The target is ZapE, a cell division protein from an Alphaproteobacteria bacterium, or possibly one domain of it. The binding site is a set of largely hydrophobic strands, bordered by helices and by loops carrying acidic side chains.

Target: MAGRDITIAKVAGDIGYASFASLCDAPLAARDYLAIAGRFAGLVLADIPQFTEKDEHLARRFMWLIDALYDRGRFLVASAATDINDLYAGHQWRFEFDRTASRLGEMVARGQTTGS

Starting minibinder, 64 residues: MEIEIEKDVKNGTIKVTIDGNEVVFLIPMPPKERPRVFEAIKKLVEENPEDEKLKAFYEAMKQV

In silico complex, binder last:
């Protein structure tokens, strides 16, 4: 039986490196993203696309990934086609994606030092 | 190779232009994790010198 093997292209300690496509353009479910968040302290994620109306399934998986990282206090470093506020150009998940964008912003703010 | 870097502090992003090609970096992580993330990316670049995406991550992390 073909299982859902989560492909993390490279690992450095407890930090994984993977492309967006390998994680979110693959037949993974929410539990798989929870497993990733449980295994890695953080993720380096390459090539996040802008989500158009044809990419609503990719946006859903991205939201699951971010939820998993956020809930476990994990960090993210990513490269993307656009700024966070322009990543979602669809309509089906507009309200839900606003939550994801807010969570990304909170992850940044949570880690910022305001000293001096 | 010509690299141009523009920080967007409001959004926690870094725009990197390499020979006219722009990539946006999203860095939602605590500052305390930055040194270990930087070392991890550096190691990945050293082990994968052909990976231009990793090189771009390395250059972006130098800006944070």
């Amino acid at each position: 039986m073909a299982g859902r093997d989560i492909t993390i292209a490279k690992v450095a300690g407890d930090i994984g490196y993977a492309s967006f496509a390998s994680l979110c353009d693959a037949p993974l479910a929410a539990r798989d993203y929870l497993a990733i968040a449980g295994r890695f302290a953080g993720l380096v994620l390459a090539d996040i696309p802008q989500f158009t109306e044809k990419d609503e399934h990719l946006a859903r998986r991205f939201m699951w990934l971010i939820d998993a990282l956020y809930d476990r206090g994990r960090f993210l470093v990513a490269s993307a086609a656009t700024d966070i506020n322009d990543l979602y150009a669809g309509h089906q998940w507009r309200f839900e994606f606003d939550r994801t964008a807010s969570r990304l912003g909170e992850m940044v703010a949570r880690g910022q030092t305001t000293g001096s | 190779m010509e690299i141009e870097i523009e920080k967007d502090v409001k959004n926690g992003t870094i725009k990197v232009t390499i020979d006219g090609n722009e990539v946006v970096f999203l860095i939602p992580m605590p500052p305390k994790e930055r040194p270990r993330v930087f070392e991890a990316i550096k190691k990945l670049v050293e082990e994968n010198p052909e990976d231009e995406k990793l090189k771009a991550f390395y250059e972006a992390m130098k800006q944070v």

None of these binders has been made or tested; structures and outcomes alike are predictions. Each round edits the best design so far, and its edits carry forward only if they improve on it.

## Round 1

Does changing V to I at position 24, P to A at 28 and K to D at 53 disrupt association? No, predicted association improves, and the edits stay. Binder positions 24 and 28 keep their backbone hydrogen bonds to target A80 and L76, while A28 trades target L104 for V108. Alanine usually suits a strand better than proline, which may outweigh position 53 losing its salt bridge to target D47.

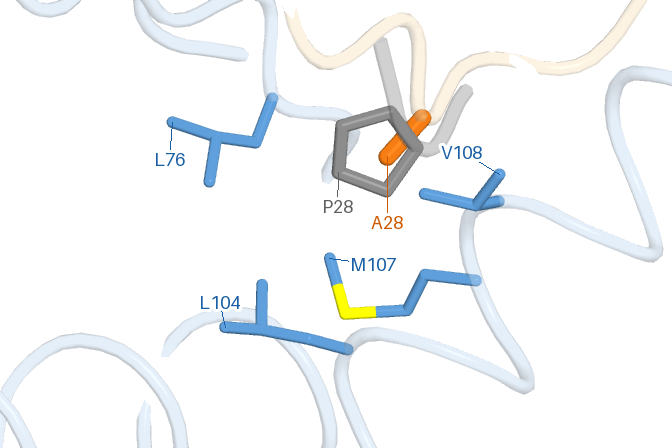
P to A at position 28 (old side chain gray, new orange), with target L76, L104, M107 and V108 in blue. Only one of the repeated predictions is pictured each time, with dashes for its possible hydrogen bonds; the discussion ignores those that don't recur across predictions.

## Round 2

Does the variant with T to S at position 13 and P to A at 30 lose affinity? No, predicted affinity is preserved. Both positions are peripheral: 13 still grazes target D83, and 30 brushes target G111 instead of F75.

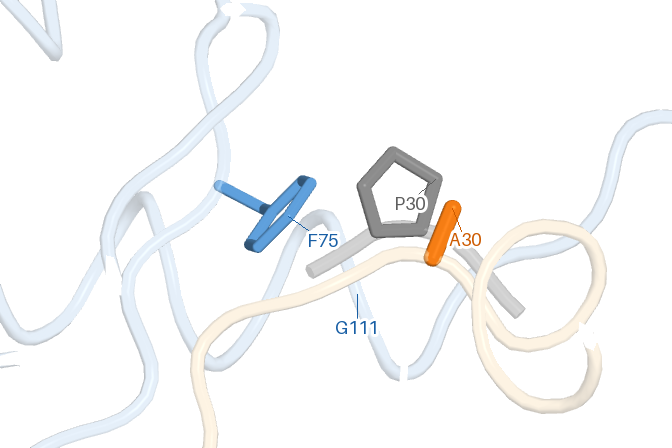
P to A at position 30, with target F75 and G111.

## Round 3

Which binds more strongly, the best design so far or V to F at position 37 with D to E at 51? Neither, as modelled. Binder F37 reaches beyond target F75 to I15, V44 and V77, but position 51 loses its hydrogen bond to target Y17. The effects may cancel.

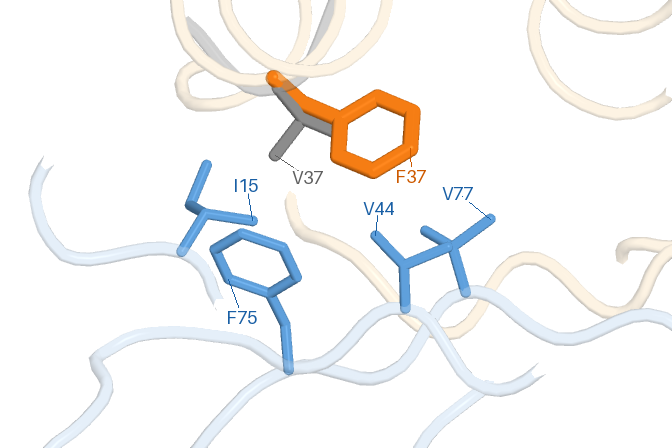
V to F at position 37, with target I15, V44, F75 and V77.

## Round 4

Do I to V at position 24, P to A at 31 and R to D at 36 disrupt association? Yes, predicted association weakens. Binder V24 adds contact with target D83, and A31 lets go of target T114. The likeliest cost is at 36, where a salt bridge to target D14 becomes a meeting of negative charges.

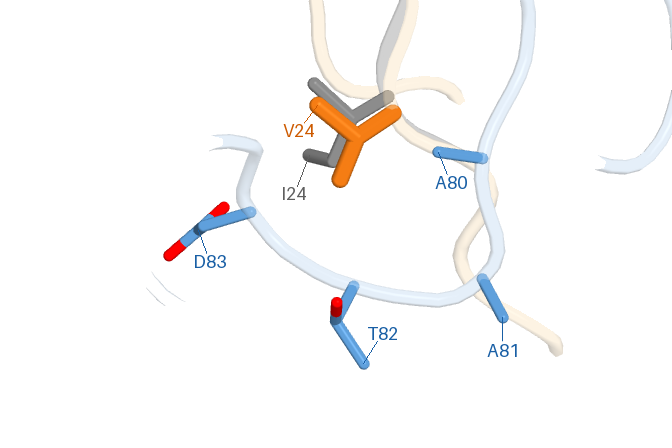
I to V at position 24, with target A80, T82 and D83.

## Round 5

Is affinity lost with V to F at position 23 and L to Q at 54? No, computed affinity holds. Binder F23 gives up valine's contact with target S79, while Q54 rests against target Y17 as leucine does.

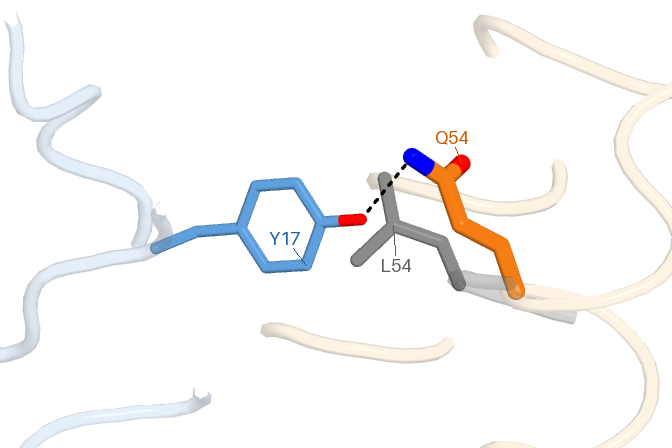
L to Q at position 54, with target Y17.

## Round 6

How does V to R at position 23 with D to G at 51 rank against the best design so far? Predicted binding looks equivalent. The binder loses position 23's packing against target S79 and position 51's hydrogen bond to target Y17, suggesting neither is essential.

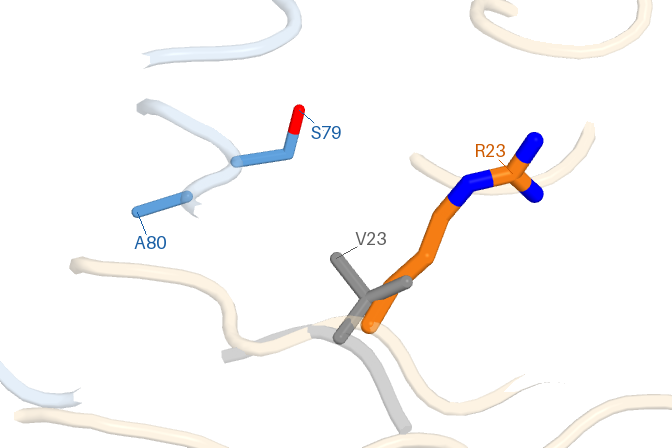
V to R at position 23, with target S79 and A80.

## Round 7

Do P to K at position 31 and L to G at 54 disrupt association? No, modelled association is about the same. Binder position 31 shifts from target T114 to Q112, and G54 replaces side-chain packing with a backbone hydrogen bond to target Y17.

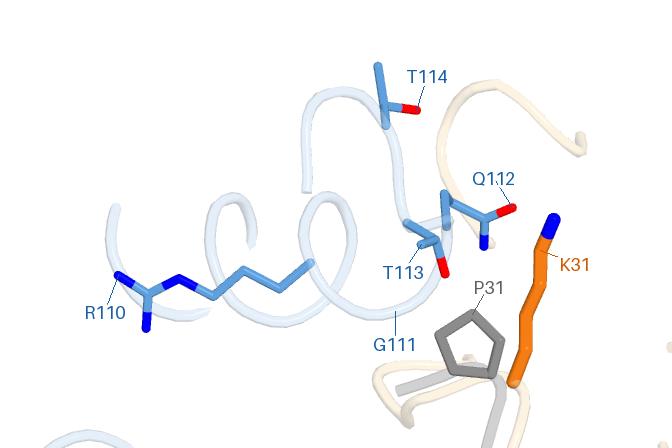
P to K at position 31, with target R110 through T114.

## Round 8

Does the variant with F to V at position 25 and L to W at 44 lose affinity? No, it gains predicted affinity, and both edits stay. Binder W44 keeps leucine's contacts with target K10, A12 and Y17 and adds V11, I15 and V44. Since position 25 loosens its hold on target S79, the broad tryptophan ring is the likelier contributor.

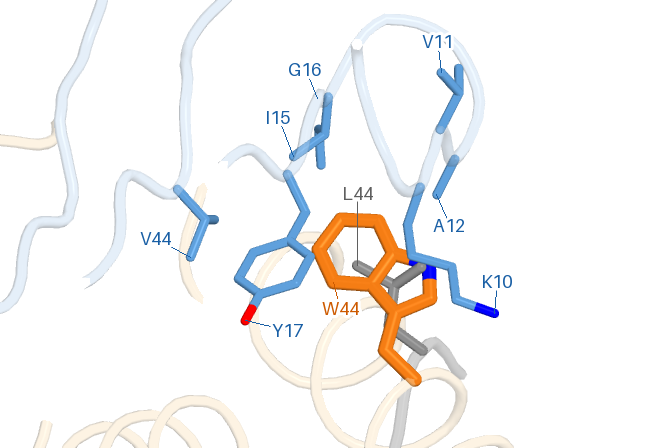
L to W at position 44, with target K10, V11, A12, I15, Y17 and V44.

## Round 9

Which binds more strongly, the best design so far or L to Y at position 26, I to F at 41 and N to E at 48? The prediction favors the existing design. Binder Y26 gains hydrogen bonds to the backbone of target T82 and I84, F41 reaches target V77, and E48 forms a salt bridge with target K10. Lost hydrophobic packing may matter more: position 26 leaves target V108, and binder W44 leaves target I15.

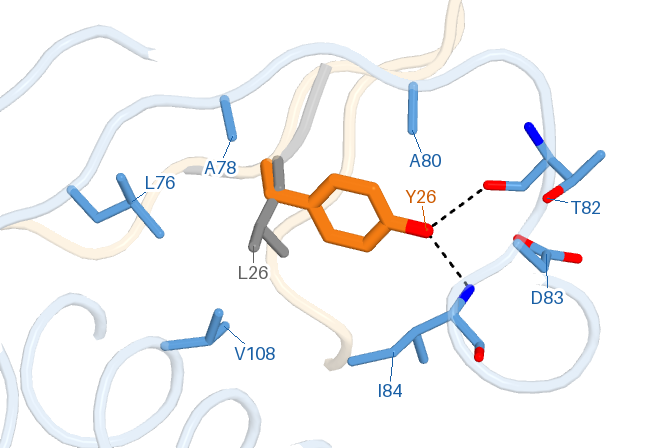
L to Y at position 26, with target T82, D83, I84 and V108.

## Round 10

Do V to A at position 9 and N to A at 48 disrupt association? No, predicted association is essentially unaffected. Binder position 9 bonds to target Q112 through its backbone, which alanine preserves. Position 48's lost hydrogen bond to target K10 seems dispensable.

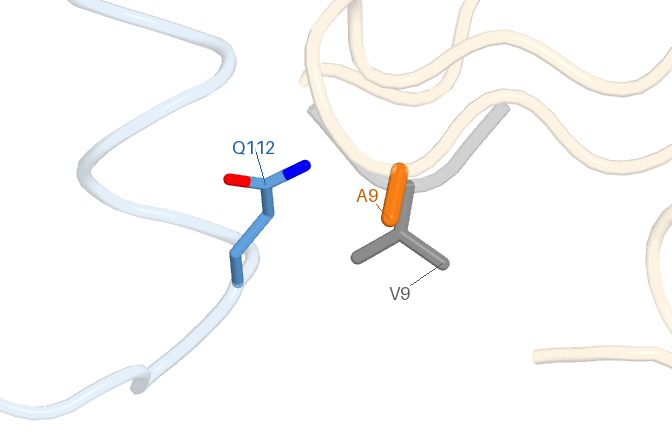
V to A at position 9, with target Q112.

## Round 11

Is affinity lost with G to Q at position 12, V to L at 23 and W to L at 44? Yes, predicted affinity falls. Binder Q12 settles against target V108, while L23 slips off target S79. Leucine at 44 covers only target K10 and Y17, and that smaller footprint probably hurts.

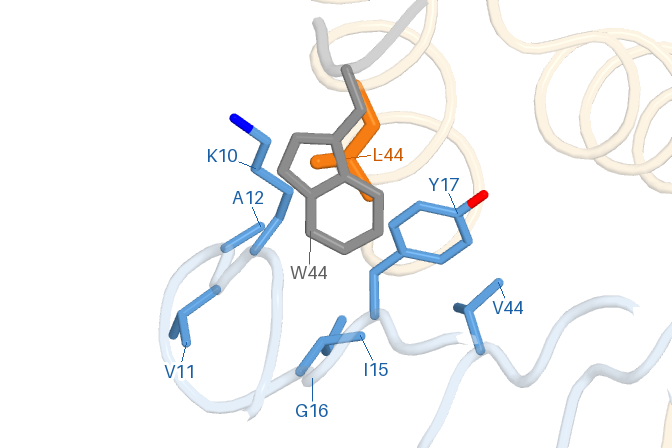
W to L at position 44, with target K10, V11, A12, I15, Y17 and V44.

## Round 12

How does N to I at position 11 with L to Q at 26 rank against the best design so far? The variant is predicted to bind more weakly. Binder I11 picks up target Q112, but Q26 loses target I84. A polar amide plausibly suits this greasy patch less than leucine.

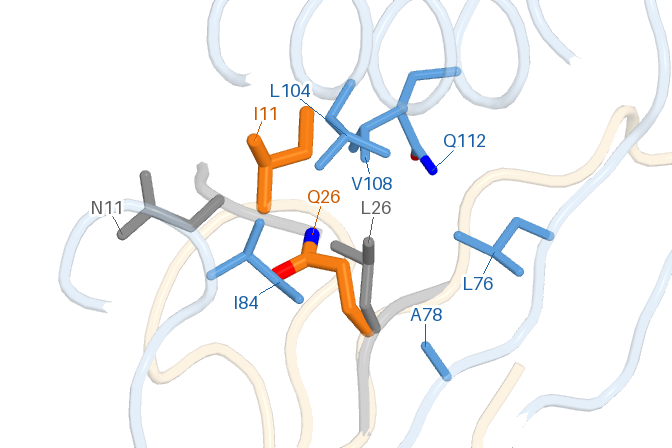
L to Q at position 26 and N to I at 11, with target I84, V108 and Q112.

## Round 13

Do L to G at position 54 and F to Y at 57 disrupt association? Yes, computed association weakens. Binder Y57 gains hydrogen bonds to target S79 and the L45 backbone, but both edited positions lose target Y17. Glycine is tolerated in round 7, so tyrosine or the combination may be responsible.

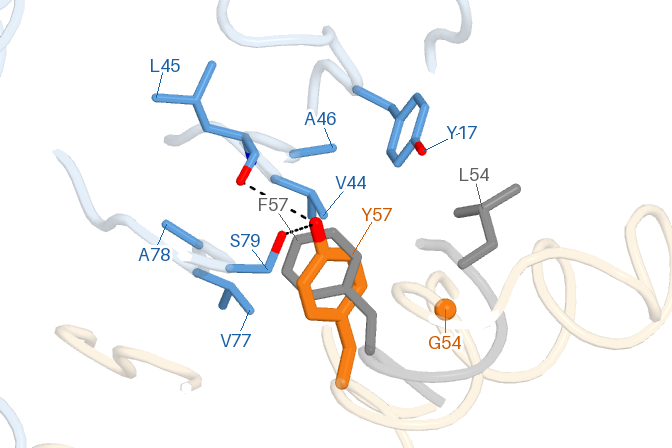
F to Y at position 57 and L to G at 54, with target Y17, L45 and S79.

## Round 14

Does the variant with I to V at position 24, P to L at 30 and V to R at 37 lose affinity? Yes, predicted affinity drops sharply. The binder cannot be placed reliably, so contacts offer no explanation. One guess is that arginine's charge is unwelcome where binder V37 meets target F75.

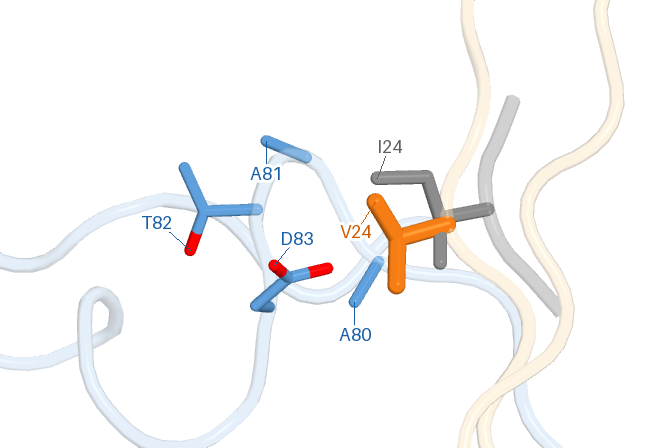
I to V at position 24, with target A80 through D83.

## Round 15

Which binds more strongly, the best design so far or M to I at position 29, P to K at 31 and V to T at 37? The variant is predicted to be stronger, and its edits stay. Binder I29 keeps target F75 and V77, while K31 and T37 make lighter contact than their predecessors. Binder P30 now sits against target F75 and M61 against target V77, which may help, though no single edit can take credit.

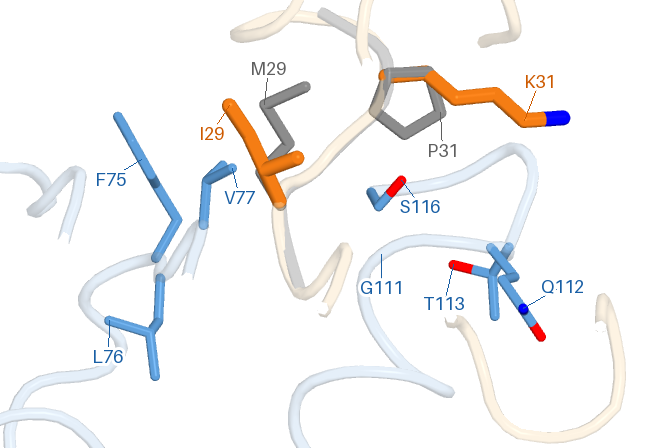
M to I at position 29 and P to K at 31, with target F75, V77, G111 and S116.

## Round 16

Do E to H at position 2, V to P at 9 and L to I at 26 disrupt association? No, modelled association holds steady. Binder position 2 stays off the interface, and P9 keeps the backbone bond to target Q112. Binder I26, still aliphatic, loses target V108 but retains I84.

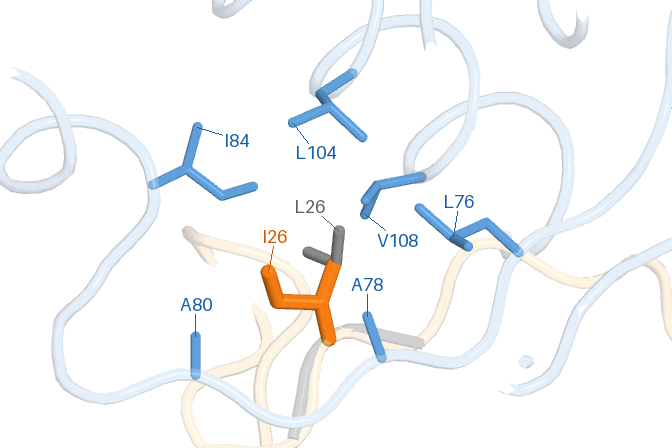
L to I at position 26, with target A78, I84 and V108.

## Round 17

Is affinity lost with T to I at position 13, I to L at 29 and A to V at 60? No, expected affinity is preserved. Binder L29 covers target F75 and V77 as isoleucine does, and the other two positions make little or no contact.

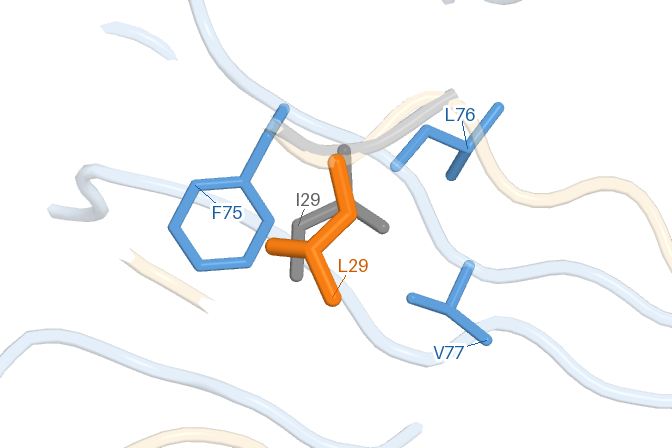
I to L at position 29, with target F75, L76 and V77.

## Round 18

Which binds more strongly, the best design so far or A to Q at position 28, K to R at 31 and W to G at 44? The existing design, by a wide predicted margin. Binder Q28 stays paired with target L76, and R31 remains peripheral. Glycine removes all of tryptophan's packing around target I15 and Y17, probably the main loss.

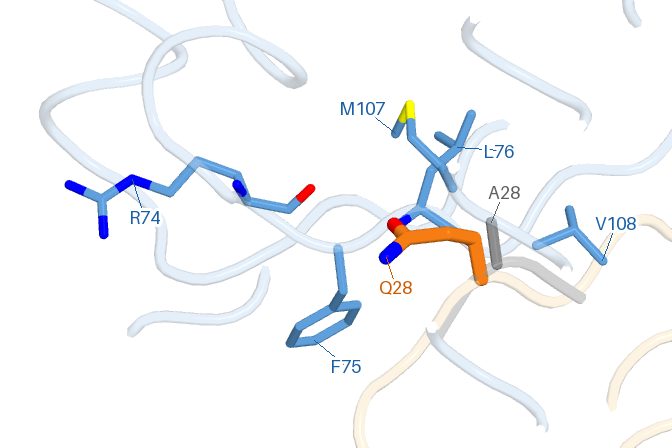
A to Q at position 28, with target F75, L76, M107 and V108.

## Round 19

Do L to F at position 26, R to Q at 34 and R to V at 36 disrupt association? Yes, predicted association weakens. Binder F26 trades target V108 for A80, D83 and L87. Replacing the arginines removes a hydrogen bond to target G111's backbone and the salt bridge to target D14. Any of these could contribute.

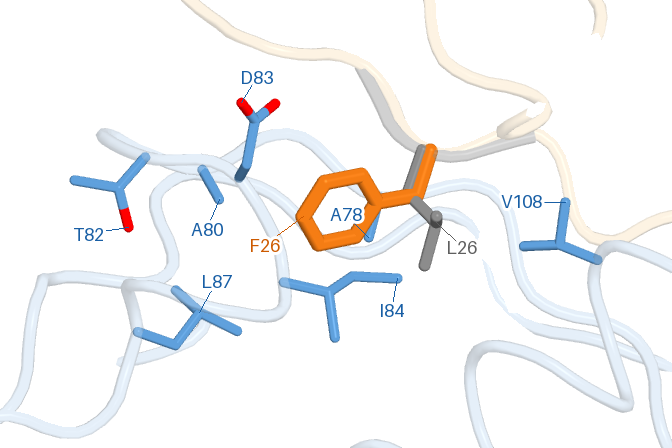
L to F at position 26, with target A80, D83, I84, L87 and V108.

## What this target wants

The best design overall comes from round 15, carries the edits of rounds 1 and 8 as well, and is predicted to bind far better than the start.

Final design: MEIEIEKDVKNGTIKVTIDGNEVIVLIAIPKKERPRTFEAIKKWVEENPEDEDLKAFYEAMKQV

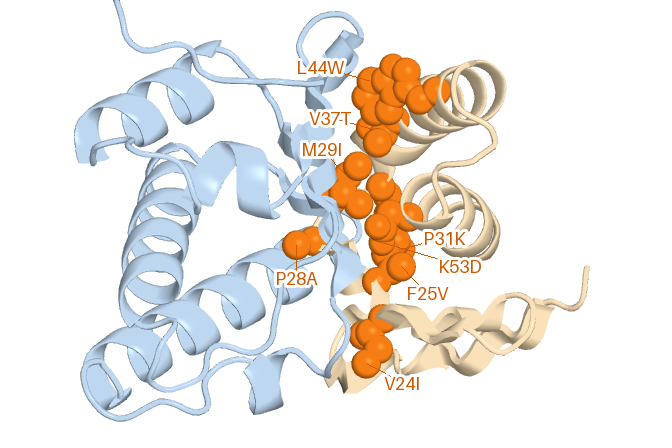
The final complex, with the target pale blue, the binder pale orange and side chains that differ from the start as orange spheres.

Because edits always come in groups, lessons about single positions are inferences. The predictions favor a binder strand whose positions 24, 26 and 28 pair with the backbone of target A80, A78 and L76. They lean toward isoleucine at 24, alanine at 28, and leucine or isoleucine at 26, where aromatic and polar replacements appear only in poorer designs.

Beside that strand, they favor broad hydrophobic cover: tryptophan at 44 over target I15 and Y17, phenylalanine at 57 spanning target Y17, V44 and V77, and isoleucine or leucine at 29 against target F75 and V77. At the rim, arginine at 36 complements target D14.

Binder positions 23, 31 and 51 are forgiving, and 37 accepts valine, phenylalanine or threonine. The predictions argue against shrinking 44, removing the positive charge at 36, putting arginine at 37, or trading hydrophobic packing at 26 and 57 for extra hydrogen bonds.